The target is a PepSY domain-containing protein from Alphaproteobacteria.

Target sequence: MLAADEHDDVLKAIKRGELMSYAKIKRIAESKLNGVVVGQQLRRTNRGWQYDLRIRRKDGKVLVAIVDARTGRIVATR

Starting antibody Fv, with heavy (H:) and light (L:) chains each numbered sequentially: VH: EVQLVESGGGLVQPKGSLKLSCAASGFTFSSYLMNWVRQAPGKGLEWVARIRRKSRNYVTYYADSVKDRFTISRDDSQSMLYLQMNNLKTEDTAMYYCVRDGFDYWGQGTSVTVSS VL: DIQMTQSPASLSASVGETVTITCRASGNAYQFVAWFQQKQGKSPQLLVYNANTLKDGVPSRFSGSGSGTQYSLKINSLQPEDFGSYYCQHTGSRSSTFGGGTKLEIK

Co-folded model of the target and the binder:
């Protein structure tokens, strides 16, 4: 959600090049995990900004991909 | 379900005062920044004010058009948002909406008419 | 404060057409742009946030794009239920600002 409450923290991350666009993050994750993103949450962690993506695969399973918001690298799945 | 219900609108004379209320339910009110947005009849949307949550020290911000005349406040224990409007002008005539941070949930609005 | 200059103010189109509404920000909006639909007599409804993220439940024929000072909402394959007013919005920590709106009328 677009949130004024987190605006300054997110803006600093953008200006420092710490966030890849969500559209690109989504496309990378869908391609690598062969599924469709059905939910997303941006969170700040001690390692930086990360996306938690809920991805429905073609077999109907839903997994959570943890994605580095700066690089688009999938850090974990569960 | 998230609900926002505004009340307290009505007819008031110029230079008068009015206090709007918004009752929130269906979410943890104290965790959200809150906004007032207004819309004059037949016109576009205008953001009016916002108030941050307690962990952000309840900091408030106002549009220039209402600064020093309007005061936004909240009561987290009752899940209520308020807008105190003083020194009202005819250009303050509008539908007033209570809106949660993220702008994903809006109340139905309460109508304010400022007229002689 | 970032001002949003929205165009066009009104637009007529036929069912099945593709339309584009634009907003120019007075400074870099850094993707903090949202789009709203408002039907007559109703509260606005969020369509797109963060410039290009579709709110859950919004039809995929809606899409947002843009960066810097230029942002757009595109509606593919226009449906009768799409008529109404559309607003762009910028949100910063201190304020939000709306564009002037676009009234979309179906021919």
């Amino acid at each position: 959600m677009l949130a004024a409450d987190e605006h300054d923290d997110v803006l600093k991350a953008i200006k420092r090049g710490e966030l890849m666009s969500y559209a690109k993050i989504k496309r990378i994750a869908e391609s690598k995990l062969n599924g469709v993103v059905v939910g997303q949450q941006l969170r700040r962690t001690n390692r930086g900004w990360q996306y938690d993506l809920r991805i429905r695969r073609k077999d109907g399973k839903v997994l959570v991909a943890i994605v580095d918001a700066r690089t688009g690298r999938i850090v974990a799945t569960r | 379900e998230v609900q926002l219900v505004e009340s307290g609108g009505g007819l008031v004379q110029p230079k008068g005062s009015l206090k709007l209320s918004c009752a929130a339910s269906g979410f943890t009110f104290s965790s959200y920044l809150m906004n007032w947005v207004r819309q004059a009849p037949g016109k576009g949307l205008e953001w009016v004010a916002r108030i941050r949550r307690k962990s952000r020290n309840y900091v408030t911000y106002y549009a220039d058009s209402v600064k020093d005349r309007f005061t936004i406040s909240r009561d987290d224990s009752q899940s209520m948002l308020y807008l105190q409007m003083n020194n009202l002008k005819t250009e303050d005539t509008a539908m007033y909406y209570c809106v949660r941070d993220g702008f994903d949930y809006w109340g139905q609005g309460t109508s304010v008419t400022v007229s002689s | 404060d970032i001002q949003m200059t929205q165009s066009p103010a009104s637009l007529s189109a036929s069912v099945g057409e593709t339309v584009t509404i634009t907003c120019r920000a007075s400074g870099n909006a850094y993707q903090f742009v949202a789009w709203f639909q408002q039907k007559q007599g109703k509260s606005p409804q969020l369509l797109v946030y963060n410039a290009n993220t579709l709110k859950d439940g919004v039809p995929s024929r809606f899409s947002g794009s843009g960066s810097g000072t230029q942002y757009s909402l595109k509606i593919n394959s226009l449906q009768p239920e799409d008529f109404g007013s559309y607003y762009c919005q910028h949100t910063g920590s201190r304020s939000s600002t709306f564009g002037g709106g676009t009234k979309l009328e179906i021919k």

Every structure and every effect on binding described here is a computer prediction, not a measurement.

## Step 1

Problem: With the starting design as the template, what follows from substituting L to Y at position H:33 and F to L at position L:32?

Solution: The pair scores below the template. These sites lie in CDR-H1 and CDR-L1, but neither design has a reliable placement on the target, so contacts cannot explain the drop.

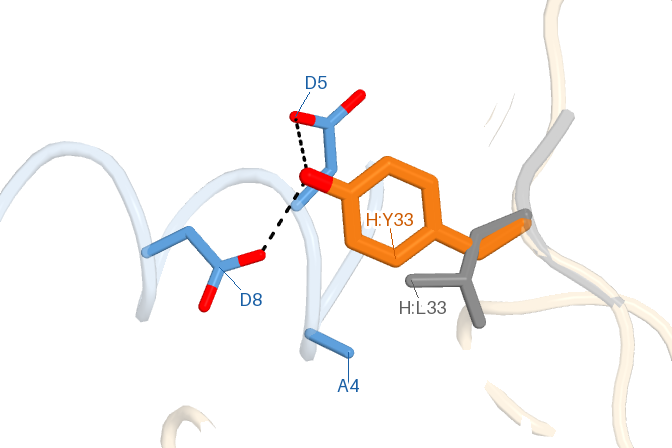
L to Y at position H:33 near target A4, D5 and D8, with the old binder overlaid on the new pose (old side chain gray, new orange, target blue). In every panel, a dashed line is a polar contact in that particular model; the text goes by what most predictions agree on, which may be fewer bonds.

## Step 2

Problem: How do Y to I at position L:30 and T to S at position L:91 fare together?

Solution: They are predicted to weaken binding. CDR-L1 loses an aromatic ring and CDR-L3 a methyl group, and the binding mode stays uncertain.

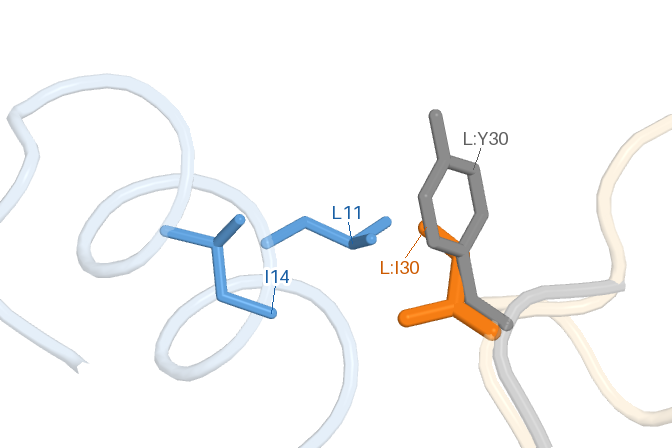
Y to I at position L:30 near target L11 and I14, with the old binder overlaid on the new pose.

## Step 3

Problem: What about D to N at position H:101 with T to R at position L:91?

Solution: This variant scores below the template. Both substitutions make the CDR3 loops more positive, but without a credible pose the cause is unclear.

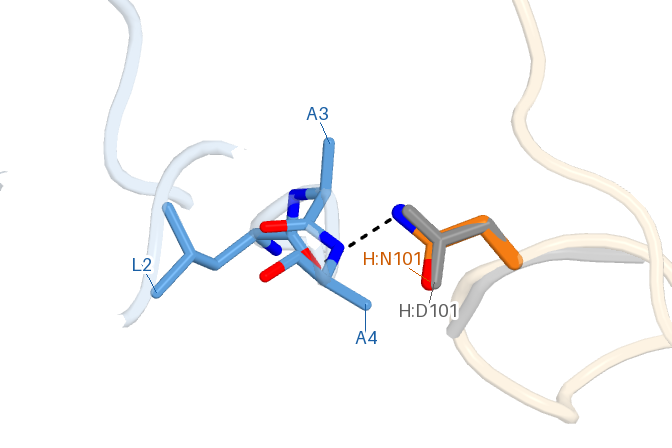
D to N at position H:101 near target L2, A3 and A4, with the old binder overlaid on the new pose.

## Step 4

Problem: What does R to N at position H:53 do?

Solution: Predicted binding weakens. CDR-H2 gives up a long, positive side chain that may be useful, though no dependable pose identifies a partner for it.

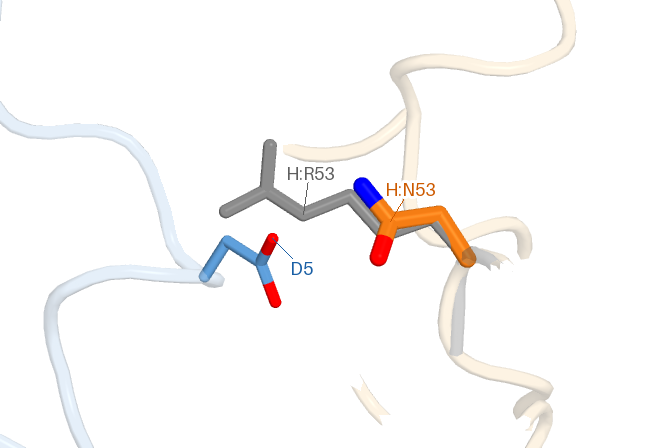
R to N at position H:53 near target D5, with the old binder overlaid on the new pose.

## Step 5

Problem: What results from Y to F at position L:49 and K to R at position L:55?

Solution: The design scores about level with the template, which is retained. The framework site stays aromatic, the CDR-L2 site stays positive, and the pose remains unresolved.

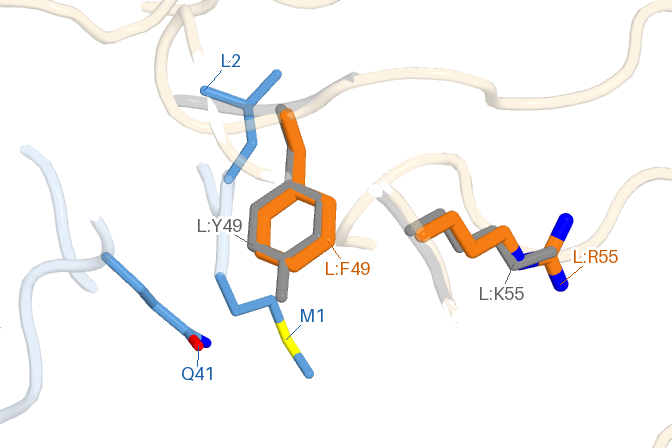
Y to F at position L:49 and K to R at position L:55 near target M1, L2 and Q41, with the old binder overlaid on the new pose.

## Step 6

Problem: How does Y to I at position L:30 fare alone?

Solution: It scores below the template, again without a trustworthy pose. Isoleucine therefore costs something even without the serine of step 2.

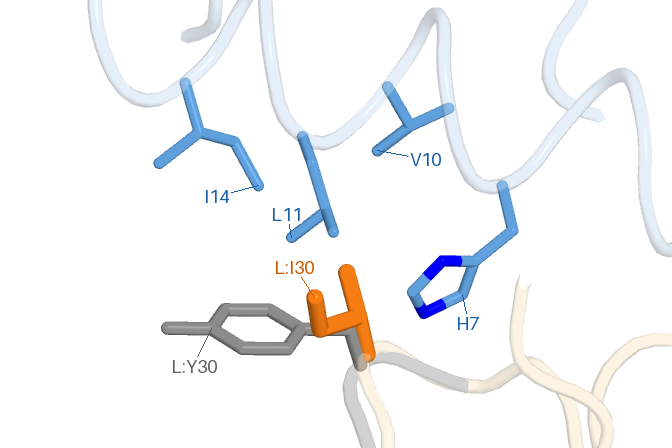
Y to I at position L:30 near target H7, V10, L11 and I14, with the old binder overlaid on the new pose.

## Step 7

Problem: What happens with Y to E at position L:30?

Solution: Predicted binding strengthens greatly, and this design becomes the template. A well-defined pose appears, in which L:E30 rests against target L11, I14 and S21 and hydrogen-bonds to the backbone of Y22. Glutamate probably suits this spot because its methylenes can lie along the helix's hydrophobic residues while its carboxylate reaches a backbone donor.

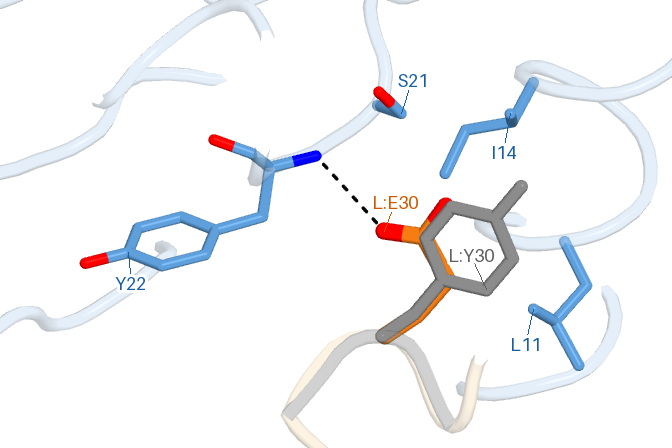
Y to E at position L:30 near target L11, I14, S21 and Y22, with the old binder overlaid on the new pose.

## Step 8

Problem: What is the effect of N to L at position L:50?

Solution: The variant scores far below the template. L:N50, in CDR-L2, hydrogen-bonds through its backbone to Q40 on a target strand; with leucine, the whole pose becomes uncertain. Leucine has the same backbone groups, so the trouble may be a branched, nonpolar side chain in polar surroundings.

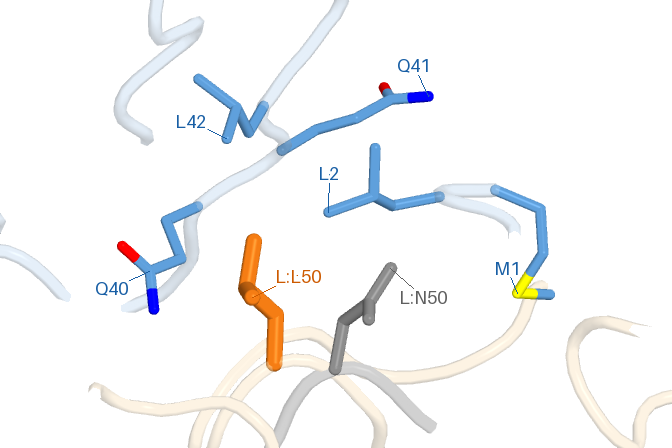
N to L at position L:50, with target M1, L2, Q40, Q41 and L42.

## Step 9

Problem: How does G to A at position H:102 compare?

Solution: It scores above the template and replaces it. In CDR-H3, glycine only grazes target A3, while alanine lightly touches M1, L2 and A4. H:R56 gains contact with D5, but H:L33 and H:R52 lose contacts there, as does H:D101 at A4. These mixed changes do not clearly explain the gain; alanine may steady the loop.

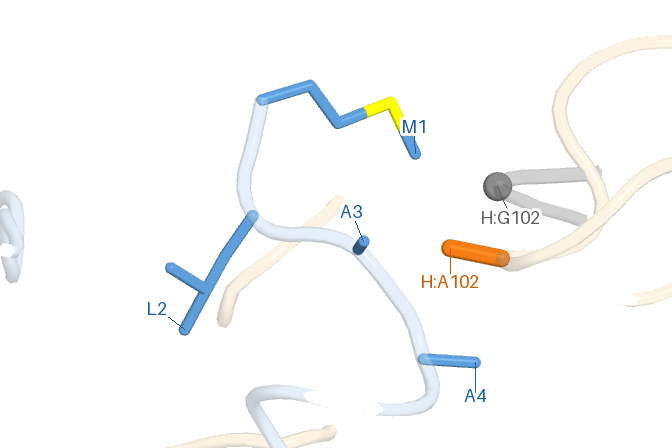
G to A at position H:102, with target M1, L2, A3 and A4.

## Step 10

Problem: What comes of T to I at position L:91?

Solution: Predicted binding is essentially unchanged, and the template stays. Threonine skims target H7 and L11, whereas isoleucine sits more firmly against H7. The added packing apparently brings no net benefit.

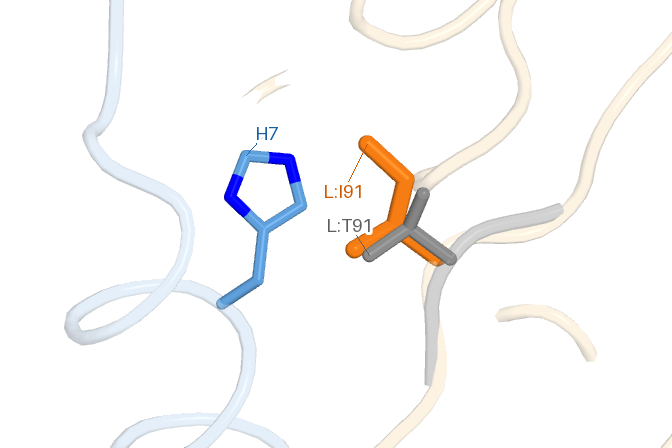
T to I at position L:91, with target H7.

## Step 11

Problem: What does E to Y at position L:30 do in the current template?

Solution: It is predicted to weaken binding sharply. Tyrosine still meets target L11 and I14 but loses S21 and the hydrogen bond to the Y22 backbone. L:Q31 also leaves Q40, and L:S67 leaves Y22. New contacts elsewhere, including a hydrogen bond from L:N52 to Y22, fail to compensate, suggesting that glutamate's polar tip matters.

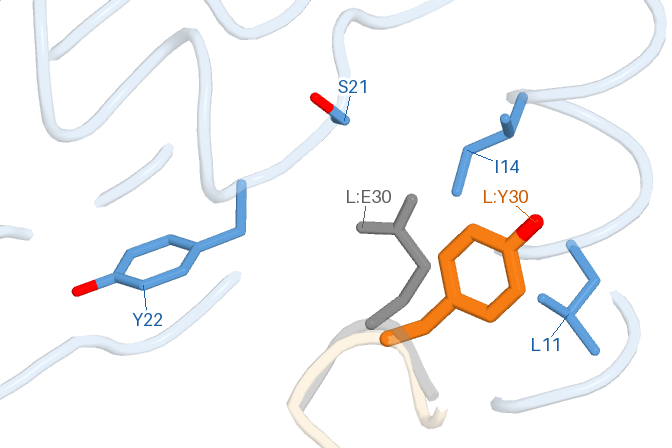
E to Y at position L:30, with target L11, I14, S21 and Y22.

## Step 12

Problem: How does L to S at position H:33 fare?

Solution: It scores much like the template and is not adopted. Packing against target A4 gives way to a hydrogen bond with D5, and salt bridges form from H:R50 to D5 and from H:R53 and H:R56 to E6. Such exposed pairs compete with water, which may be why they add no net gain.

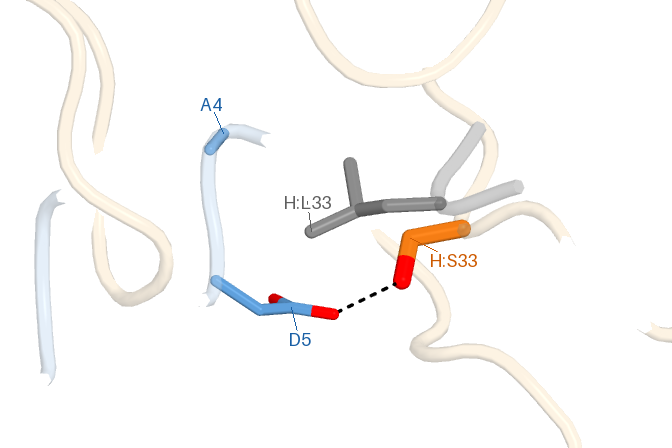
L to S at position H:33, with target A4 and D5.

## Step 13

Problem: What follows from N to Q at position L:50 with G to P at position L:92?

Solution: The pair is predicted to strengthen binding and gives the new template. L:Q50 keeps the backbone hydrogen bond to target Q40, and now also lies against L2 and hydrogen-bonds to its backbone. L:N52 gains a hydrogen bond to Q40. L:P92 brushes D8 as well as the L11 that glycine grazed. Glutamine's longer reach is a plausible cause, but neither substitution is tested alone.

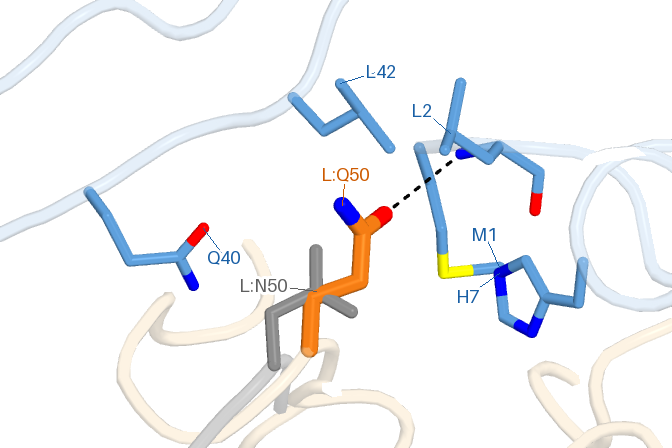
N to Q at position L:50, with target M1, L2, H7, Q40 and L42.

## Step 14

Problem: What about Q to N at position L:31 with P to G at position L:92?

Solution: The result scores on a par with the template, which stands. L:N31 preserves contact with target Y22 and Q40 and adds a hydrogen bond to Q40. Glycine loses the light touch on D8, and L:T91 loses its backbone hydrogen bond to H7. Proline may be dispensable, or the two effects may cancel.

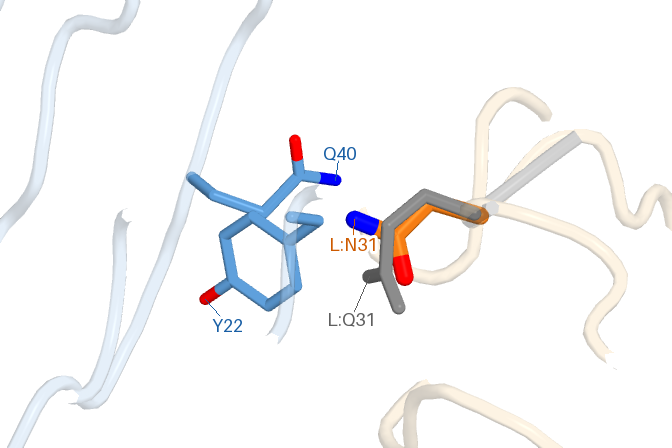
Q to N at position L:31, with target Y22 and Q40.

## Step 15

Problem: How do E to Q at position L:30 and A to Q at position L:51 fare?

Solution: Together they score below the template. L:Q30 holds on to target L11, I14 and the Y22 backbone but loses the packing and hydrogen bond that glutamate has with S21. L:Q51 reaches Y22, where alanine had no steady contact, while L:Q50 loses packing on L2 and L:N52 its bond to Q40. Either substitution could be responsible.

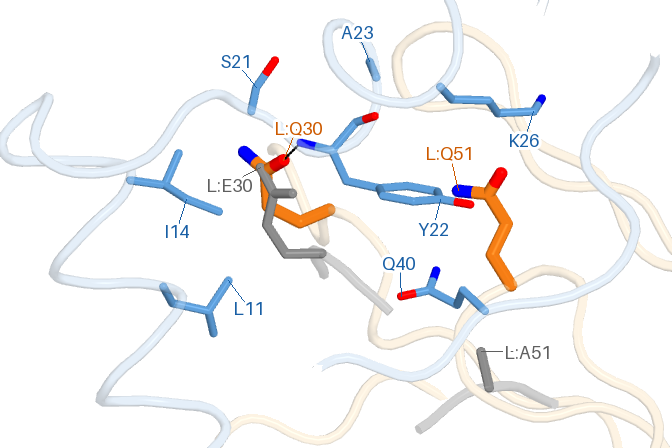
E to Q at position L:30 and A to Q at position L:51, with target L11, I14, S21, Y22, A23, K26 and Q40.

## Step 16

Problem: What is the effect of E to T at position L:30?

Solution: Predicted binding weakens greatly. Of glutamate's partners on the target, threonine keeps only L11. L:Q50 also trades its L2 contacts for a hydrogen bond to the L42 backbone. Threonine is polar but seems too short to reach S21 and Y22.

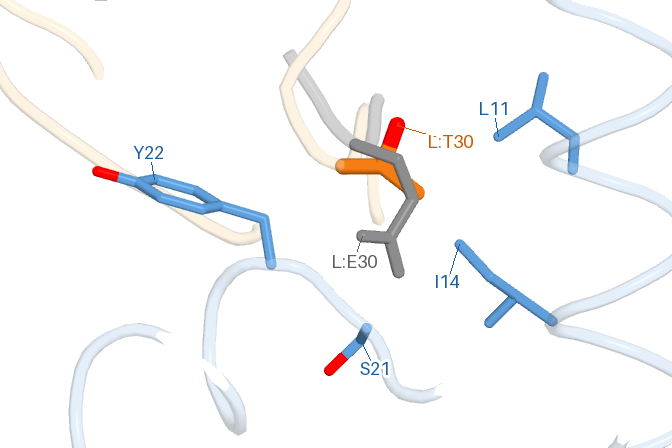
E to T at position L:30, with target L11, I14, S21 and Y22.

## Step 17

Problem: What results from D to S at position H:104 with E to Y at position L:30?

Solution: This design scores far below the template. H:S104 contacts target M1 just as aspartate does, but L:Y30 retains only L11, losing both of glutamate's hydrogen bonds. Given step 11, tyrosine is the likely cause.

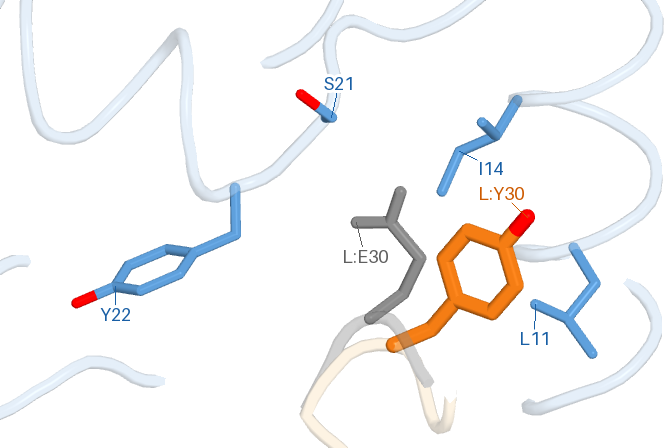
E to Y at position L:30, with target L11, I14, S21 and Y22.

## Step 18

Problem: What happens with R to Y at position H:53 and E to T at position L:30?

Solution: A large loss of binding is predicted, and no reliable pose remains. Tyrosine cannot reproduce the salt bridge from H:R53 to target D5, and threonine removes the glutamate anchor. Since threonine alone is very costly in step 16, tyrosine's share is unknown.

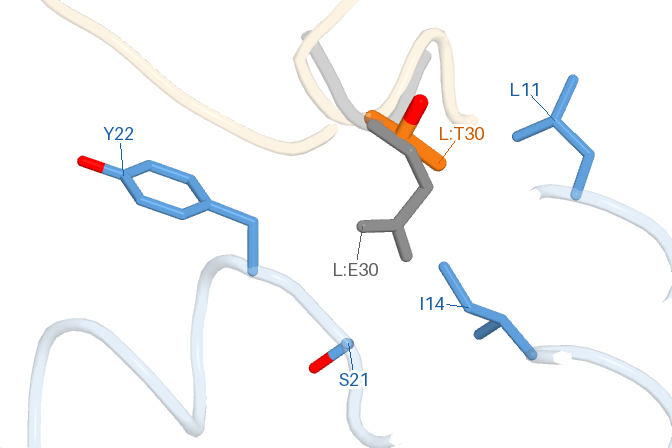
E to T at position L:30, with target L11, I14, S21 and Y22.

## What the target favors

The best design comes from step 13, scores far above the start and has a confidently predicted interface. It carries Y to E at position L:30, N to Q at position L:50, G to P at position L:92 and G to A at position H:102.

Final sequence: VH: EVQLVESGGGLVQPKGSLKLSCAASGFTFSSYLMNWVRQAPGKGLEWVARIRRKSRNYVTYYADSVKDRFTISRDDSQSMLYLQMNNLKTEDTAMYYCVRDAFDYWGQGTSVTVSS VL: DIQMTQSPASLSASVGETVTITCRASGNAEQFVAWFQQKQGKSPQLLVYQANTLKDGVPSRFSGSGSGTQYSLKINSLQPEDFGSYYCQHTPSRSSTFGGGTKLEIK

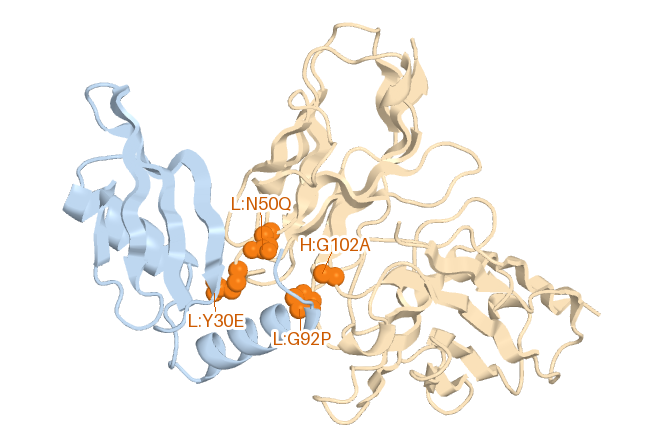
The final complex, with the target pale blue, the binder pale orange and side chains that differ from the start as orange spheres.

Above all, the predictions favor glutamate at L:30, long enough to lie across target L11 and I14 and able to hydrogen-bond with S21 and the Y22 backbone. They also favor an amide at L:50 beside Q40, with glutamine reaching L2, and alanine over glycine at H:102, next to A4.

In the final model, H:R52, H:R53 and H:R56 supply positive charge to the acidic D5 and D9, although H:R52 also sits near the like-charged K12. Aromatic L:F32 covers L2, H7, V10 and L11, while L:L46, L:Y49 and H:D104 meet M1. These preferences are less certain, since most of those positions are never varied alone.

H:33, L:31 and L:91 appear to tolerate some change, though extra contacts there bring no predicted gain. The predictions argue against tyrosine, isoleucine or threonine at L:30, leucine at L:50 and, more tentatively, giving up the arginine at H:53.